# Designing a minibinder against a bacterial universal stress protein

The target was a universal stress protein from a Chloroflexota bacterium, possibly one domain of the full protein. The binder was a 64-residue minibinder. Everything reported here, structures and outcomes alike, was computed: the rankings reflect how a model scored each modelled interface, and nothing was measured in a laboratory.

Target sequence: MLKFKRILVPVSGSPSDRDAVALACNVAKASKGKIYVAYVIEVKRELPLDAEIDKEVGQGERILDEAERFAEEIPCTIETDLLQAREAGPALVDEAIERNVDLIIIGVPYRKRFGEFYWGRVPPYILRNAPCQVWICREAISAG

Starting design: EEEEEEELMELFPDKIFVEIELENGQIIFASADNEEEAEELMEDMPDIFGIEILKVEILEKEEE

Backbone model:
Amino acid sequence: MLKFKRILVPVSGSPSDRDAVALACNVAKASKGKIYVAYVIEVKRELPLDAEIDKEVGQGERILDEAERFAEEIPCTIETDLLQAREAGPALVDEAIERNVDLIIIGVPYRKRFGEFYWGRVPPYILRNAPCQVWICREAISAG
Amino acid sequence: EEEEEEELMELFPDKIFVEIELENGQIIFASADNEEEAEELMEDMPDIFGIEILKVEILEKEEE
Repeated sequence: MLKFKRILVPVSGSPSDRDAVALACNVAKASKGKIYVAYVIEVKRELPLDAEIDKEVGQGERILDEAERFAEEIPCTIETDLLQAREAGPALVDEAIERNVDLIIIGVPYRKRFGEFYWGRVPPYILRNAPCQVWICREAISAG
Repeated sequence: EEEEEEELMELFPDKIFVEIELENGQIIFASADNEEEAEELMEDMPDIFGIEILKVEILEKEEE
């Protein structure tokens, strides 16, 4: 029987973040698991990796705060992380390894047409490289 | 129409995907590395969610 004890939810500030957090909360409830919600600031190669990028930090903190407030309404407890890295995909895989994550849940928007079926570069990277289960949570198709 | 399913299998031929449709209309694509993992996902899904699941199936390549 599968039980997910440590769940990572990458967030991007999109509406799909809520769907992913809600799903993680339901899964964690069954196993009494821990949920880590992470936002990654991608730092340009021209800057030091630990550059002080106050605007981006502020935006990341707001995104994580919204996720935390949403989790409280369910209710469920999450732990938030704000990361700085050159590339989000590798950073999230590294975070999953460091935290012994056994499930990553990634929320994606509904995009029917191609160029159209495009989740960005991060979900495919995580699917190829994560050492754990990866779930893609696609938002519901709106009625008409 | 589930064109997304075909593209997932084409992009990740080494992965098996389990599609889970929830009562609220959300669709989850869960990746597995082999059939044993996929079967465990299928068996455990009702217990994991606590939400009514409408459909759980392993995605298979169409042969037509």

In the starting model, the binder lay across a target strand running from Q133 to R138. The binder's second strand paired with it through backbone H-bonds: I27 with R138, F29 with I136 and S31 with V134. On one side, the first helix placed E4, E7 and L8 near target F117, W119 and R138, with E4 forming a salt bridge to R138. F12, in the loop that follows, packed against P124, L127 and R128. On the other side, the second helix set E40, L41, D44 and M45 against target L2 and W135, and the nearby loop residues I48 and F49 reached V27. Each candidate below was compared with the parent, meaning the best design up to that point.

## The second helix and the D19 end of the strand

The first candidate combined D44Y and M45F. It scored above the starting design and became the parent. Both positions are on the binder's second helix. D44 had touched target M1 and L2, and its side chain had H-bonded to the backbone of L2. Y44 gave up that H-bond but packed on L2, F4 and W135, while F45 stayed on W135, as M45 had. E3 also gained a salt bridge with target K112. Added aromatic surface against a largely hydrophobic patch probably helped, though the two substitutions were not separated.

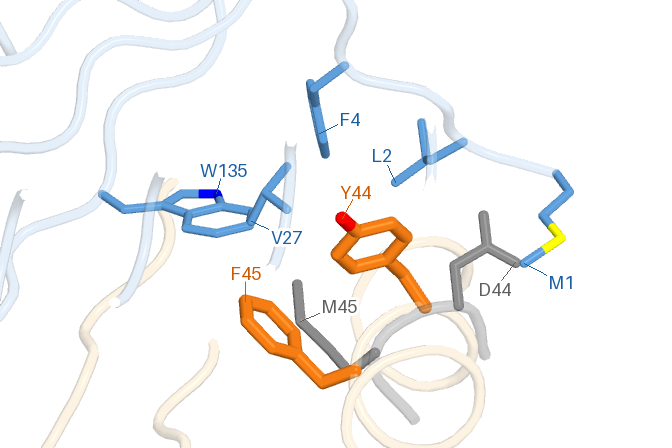
Close-up of D44Y and M45F, with the old side chains in gray, the new ones in orange and target residues M1, L2, F4, V27 and W135 in blue. Dashes in these pictures mark polar contacts in a single prediction; the text counts only contacts that most of the models share.

The next candidate carried Q26R alone, and its predicted affinity was essentially unchanged, so the parent stayed. Residue 26 is on the binder's second strand, where Q26 packed on target D19. R26 kept that contact and added A140, but the salt bridge between E3 and K112 disappeared. The gain and the loss may simply have offset each other.

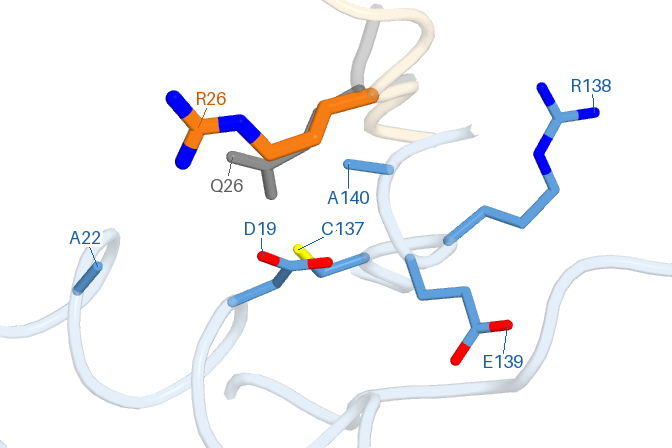
Close-up of Q26R near target residues D19, A22, C137, R138, E139 and A140.

## The core of the strand and the helices beside it

L11D, I28Y and F29K were then introduced together. The calculation strongly disfavored this candidate, and the parent was retained. L11, on the first helix, had packed on target F117; D11 made no steady contact. On the strand, I28 had packed on L23 and W135, whereas Y28 touched L23 and C137. K29 kept the backbone pairing with I136 but lost the side-chain packing there. The salt bridge from E4 to R138 also vanished. Placing charged side chains where hydrophobic ones had packed is a likely cause, but the share of each substitution is unknown.

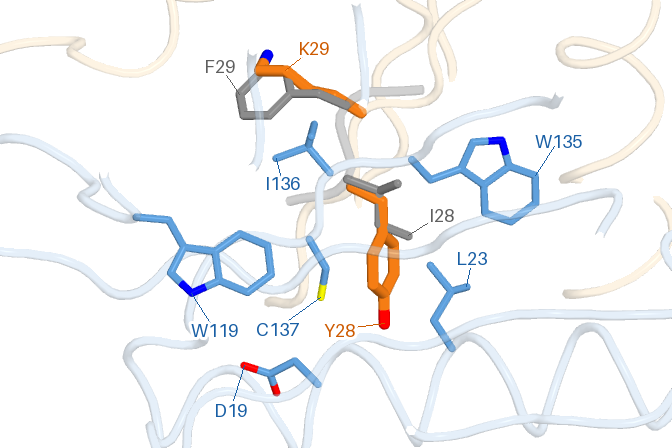
Close-up of I28Y and F29K, with target residues D19, L23, W119, W135, I136 and C137.

Another candidate joined I28F, E40M and L41P, and it was predicted to diminish binding; the parent was kept. F28 still packed on L23 and W135 and added C137. On the second helix, E40 had rested on L2, while M40 touched K3 and F4; L41 had packed on L2 and Q133, while P41 met W135. The whole pose shifted, and E4 lost its salt bridge with R138. Proline fits poorly within a helix, which makes L41P a plausible contributor, though not an isolated one.

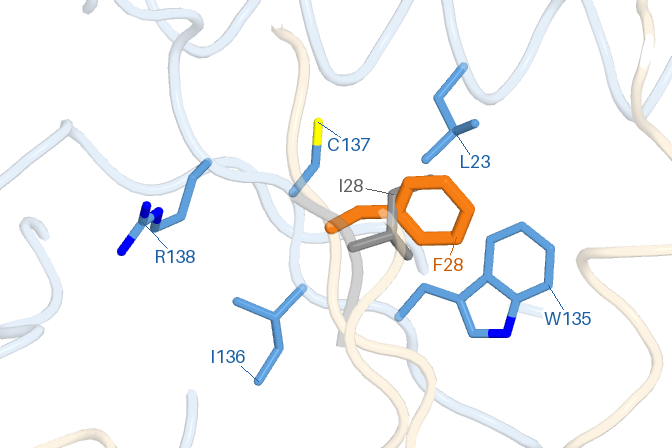
Close-up of I28F, with target residues L23, W135, I136, C137 and R138.

## The loops and the far end of the strand

K15F, S31A and I48L came next as a set. Predicted affinity increased, and this candidate became the new parent. K15, in the loop after the first helix, had scarcely met target L127, whereas F15 packed on it. On the strand, A31 lost the side-chain H-bond that S31 had made to the backbone of V134, but kept its backbone H-bonds to Q133 and V134. In the loop after the second helix, L48 packed on N26 and V27, which I48 had not been touching, while F49 lost its contacts with L23 and N26. A hydrophobic partner for L127 is the clearest improvement in the contacts, but the three substitutions cannot be ranked against each other.

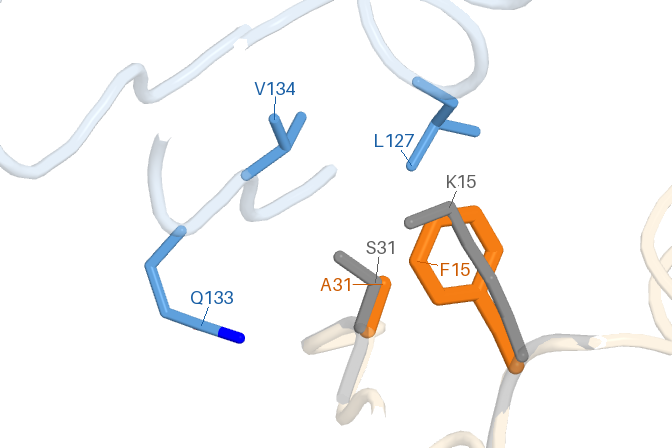
Close-up of K15F and S31A, with target residues L127, Q133 and V134.

The candidate with Q26Y, A30Y and F45Y fell far below the parent, which stayed in place. In the parent, Q26 H-bonded to D19 and packed on it, while A30 and F45 both packed on W135. For the triple substitution the model did not settle on a trustworthy arrangement, so its contacts cannot be interpreted. Three bulky tyrosines may have been too much to accommodate at once, but which of them mattered is unknown.

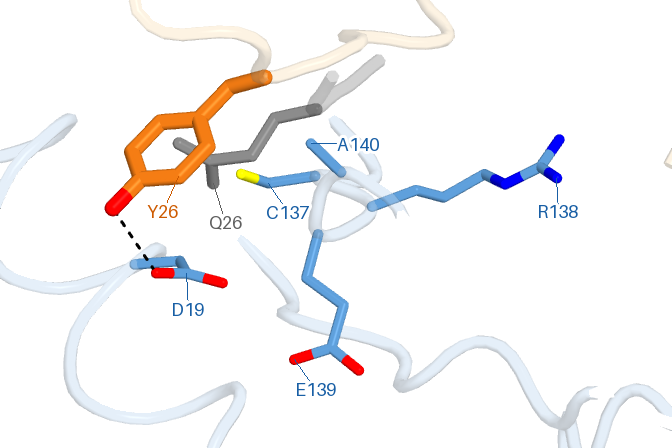
Close-up of Q26Y, with target residues D19, C137, R138, E139 and A140.

F12N, F29Q and F45L followed in one candidate, again scoring far below the parent, which was not replaced. F12 had packed on P124, L127 and R128; N12 made no steady contact. Q29 kept the backbone pairing with I136 but lost the packing on W119 and I136. L45 remained on W135. The pose shifted, and E4 lost both F117 and its salt bridge with R138. Exchanging two aromatic side chains for polar ones at hydrophobic contacts probably cost the most.

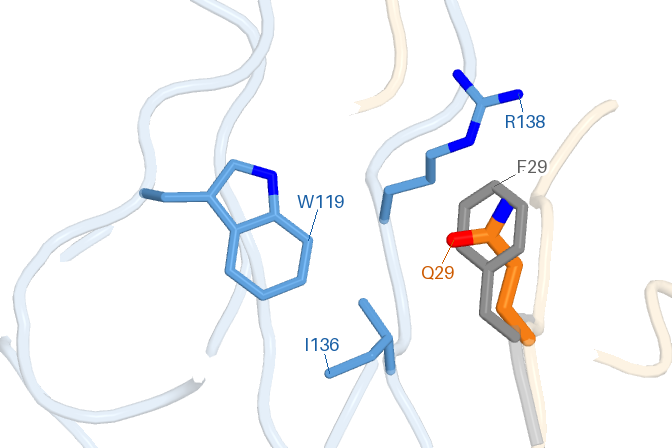
Close-up of F29Q, with target residues W119, I136 and R138.

## The first helix, the strand and R138

E4P, E7Q and F12H were tested together, and the result was heavily disfavored by the calculation. The parent held. E4 had packed on F117 and formed a salt bridge with R138; P4 packed on W119 instead. E7 had packed on F117 and H-bonded through its side chain to that residue's backbone, but Q7 hardly met F117 or Y118. H12 kept P124 and L127 and lost R128. Removing the negative charge opposite R138 is one likely cost among several.

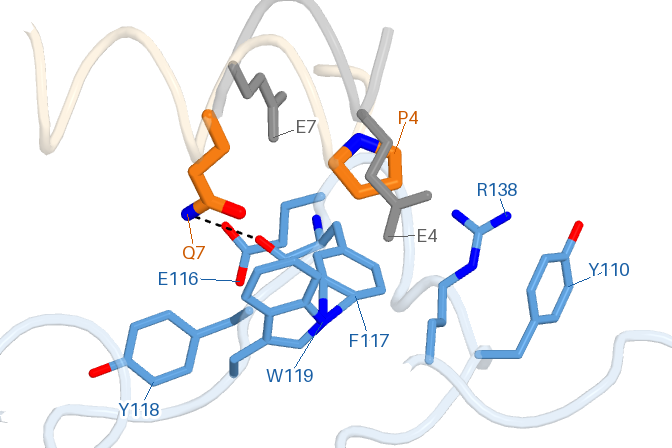
Close-up of E4P and E7Q, with target residues Y110, E116, F117, Y118, W119 and R138.

F29W was made alone. It scored above its parent and was carried forward. F29 had packed on W119 and I136 while pairing with I136 through the backbone. W29 preserved all of this and also packed on R138. Because nothing else changed, the gain belongs to this substitution, and the larger aromatic surface is the probable reason.

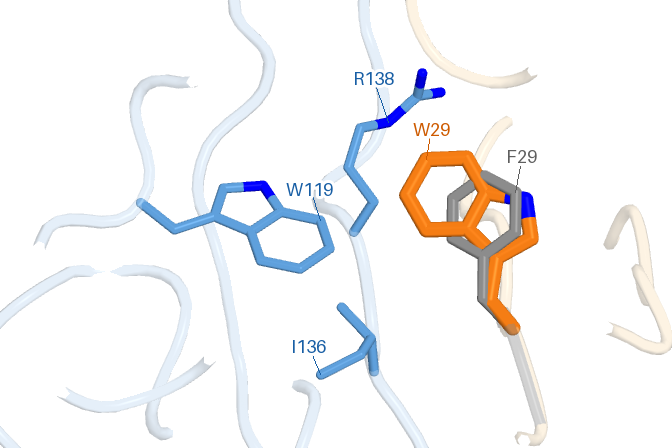
Close-up of F29W, with target residues W119, I136 and R138.

I27V, also made alone, left the score about where it was, and the parent was unchanged. Both side chains packed on R138, and both residues kept the backbone pairing with it. Valine is only slightly smaller than isoleucine and equally nonpolar, which fits the flat result.

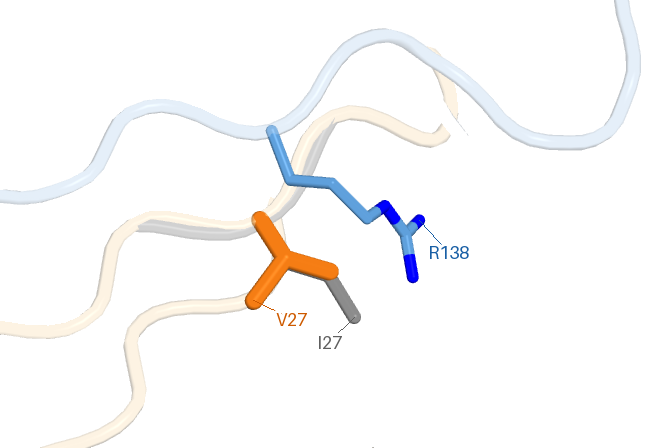
Close-up of I27V beside target residue R138.

A candidate with E4P, Q26R and I27V scored below the parent and was not adopted. P4 packed on F117 and W119, giving up Y110 and the salt bridge with R138. R26 formed a salt bridge with D19 and also touched E139 and A140, while V27 behaved as I27 had. The backbone H-bond from L11 to R128 was lost. Since I27V had been neutral alone in this parent, suspicion falls more on the other two substitutions, and the lost charge pairing at E4 is a reasonable explanation.

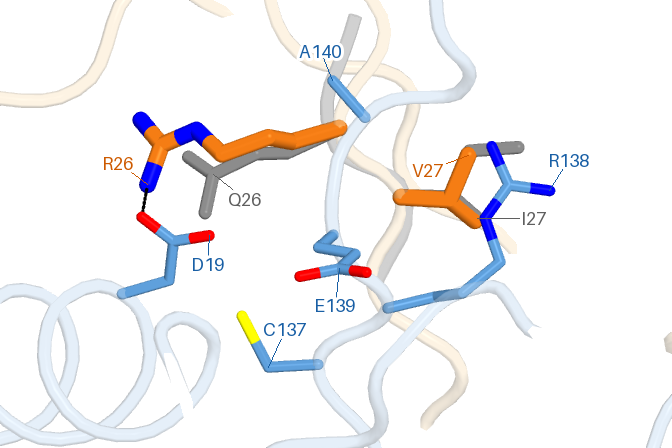
Close-up of Q26R and I27V, with target residues D19, C137, R138, E139 and A140.

E4R and F15H formed the next pair, and predicted affinity dropped sharply; the parent remained. R4 lost the salt bridge with R138, packed on F117 and H-bonded through its side chain to the backbone of P109. H15 H-bonded to the backbone of L127 in place of the packing F15 had provided. A positive charge near R138 is likely to be unwelcome, though the effect of F15H was not separated.

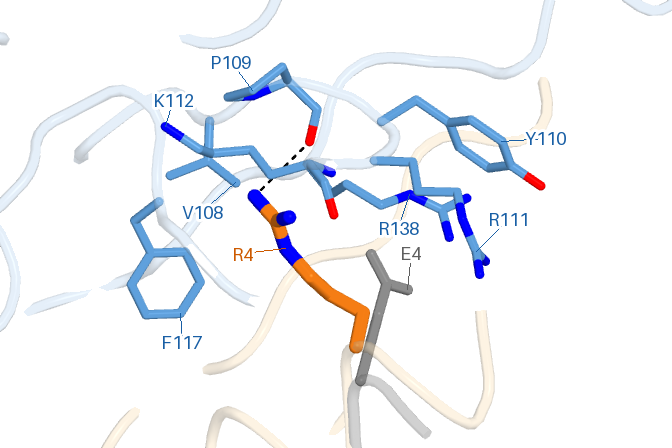
Close-up of E4R, with target residues V108, P109, Y110, R111, K112, F117 and R138.

## The second helix and its neighboring loop

E35M, a single substitution on the second helix, was predicted to diminish binding, so the parent stayed. Neither E35 nor M35 made steady contact with the target. The contacts therefore do not explain the drop.

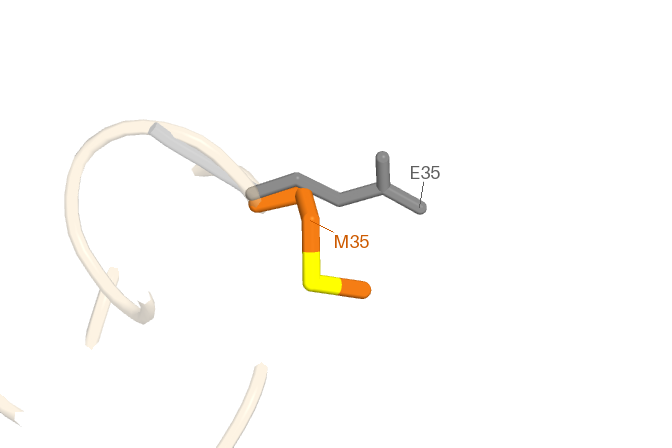
Close-up of E35M, where no target residue is close enough to be drawn.

I27V, E40M and F49G together also scored below the parent, which was kept. V27 retained the contacts of I27, M40 still packed on L2, and G49 was as marginal beside N26 as F49 had been. Elsewhere, Q26 lost its H-bond to D19, E4 no longer packed on R138, and L48 exchanged V27 for L23. I27V had been neutral alone, so E40M, F49G or their combination is the likelier source, but the contacts do not say which.

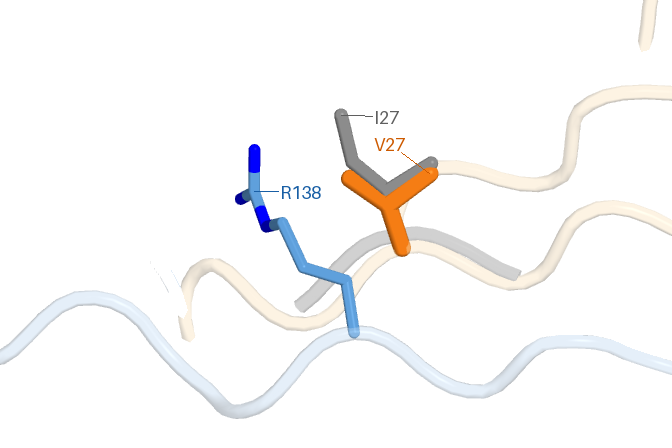
Close-up of I27V beside target residue R138.

## D19 and the first helix

Q26R was tried alone in the current parent, and the calculation barely distinguished the two; the parent was retained. R26 replaced the H-bond to D19 with a salt bridge and still packed on D19 and A140. Meanwhile, E4 lost its packing on Y110 and R138. The favorable charge pairing at D19 may have been balanced by that loss.

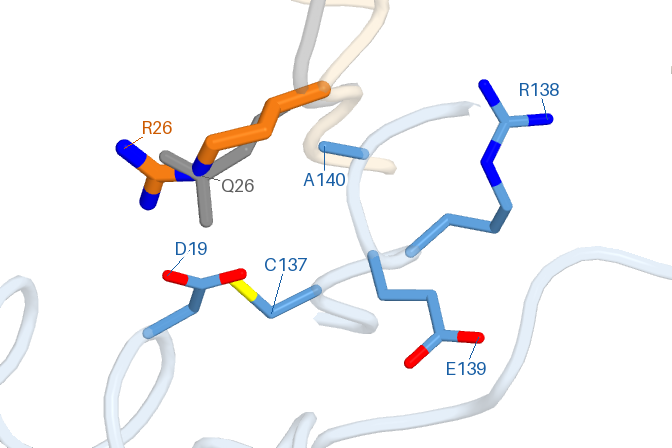
Close-up of Q26R, with target residues D19, C137, R138, E139 and A140.

With E4P added to Q26R, the candidate scored below the parent and was set aside. R26 again formed its salt bridge with D19, but P4 packed only on F117, without the salt bridge to R138. E7 lost F117, and L11 lost its backbone H-bond to R128. Because Q26R alone had been neutral in the same parent, the drop points to E4P, consistent with the loss of a negative charge facing R138.

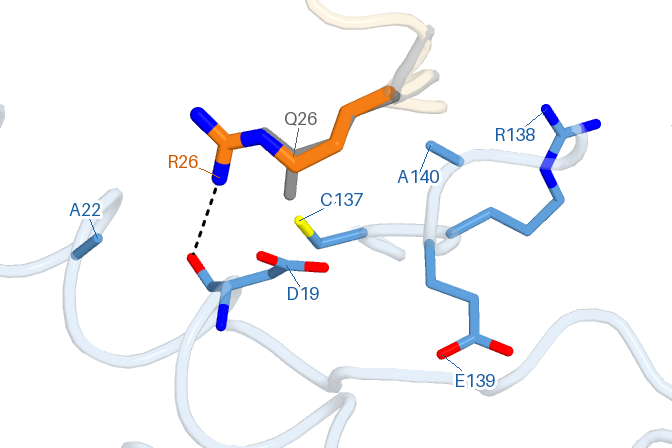
Close-up of Q26R, with target residues D19, A22, C137, R138, E139 and A140.

E7Q and F45L were combined in another candidate, which was disfavored by the calculation and did not replace the parent. E7 had packed on E116 and F117 and H-bonded to the backbone of F117; Q7 instead H-bonded to W119. L45 still packed on W135. E4 also lost its packing on Y110 and R138. Lost contacts around F117 and a smaller, non-aromatic side chain at 45 may both have contributed.

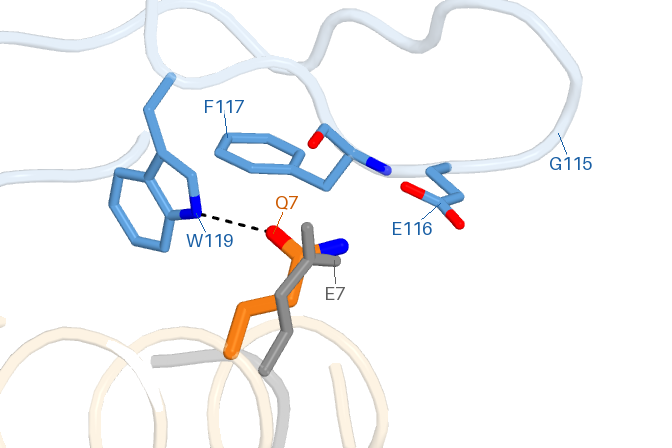
Close-up of E7Q, with target residues G115, E116, F117 and W119.

## The final design

The best design was the parent established by F29W. It carried D44Y, M45F, K15F, S31A, I48L and F29W, and it scored far above the starting design, with a confidently modelled interface.

Final design: EEEEEEELMELFPDFIFVEIELENGQIIWAAADNEEEAEELMEYFPDLFGIEILKVEILEKEEE

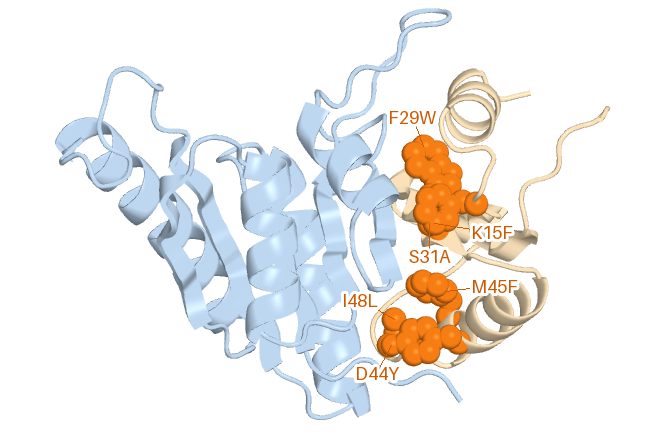
The whole final complex, with the target in pale blue, the binder in pale orange and the side chains that differ from the start as orange spheres.

## What this target wants from a binder

The predictions favor a strand that pairs with target residues 134 to 138 and carries a large aromatic at binder position 29. Tryptophan there beat phenylalanine in a clean comparison, while lysine and glutamine appeared only in candidates that fared far worse. Position 27 needs a modest hydrophobic side chain, and isoleucine and valine were interchangeable. Position 26, near target D19, accepted glutamine or arginine equally well; tyrosine there was seen only in a failed triple substitution.

On the first helix, a glutamate at position 4 is favored opposite target R138. Proline and arginine were never tested there alone, but every candidate carrying either one lost ground. Glutamate at 7 also looks worth keeping, with less certainty. F12 and F15 offer hydrophobic contact to L127, and the polar replacements tried there came only in losing combinations.

On the second helix, Y44 and F45 suit the patch formed by L2, F4 and W135, although they were introduced together. Proline at 41 is best avoided, as is methionine at 35, even though the contacts give no reason for the latter. In general, the predictions favor aromatic and other hydrophobic side chains over the target's nonpolar surface, with negative charge reserved for R138.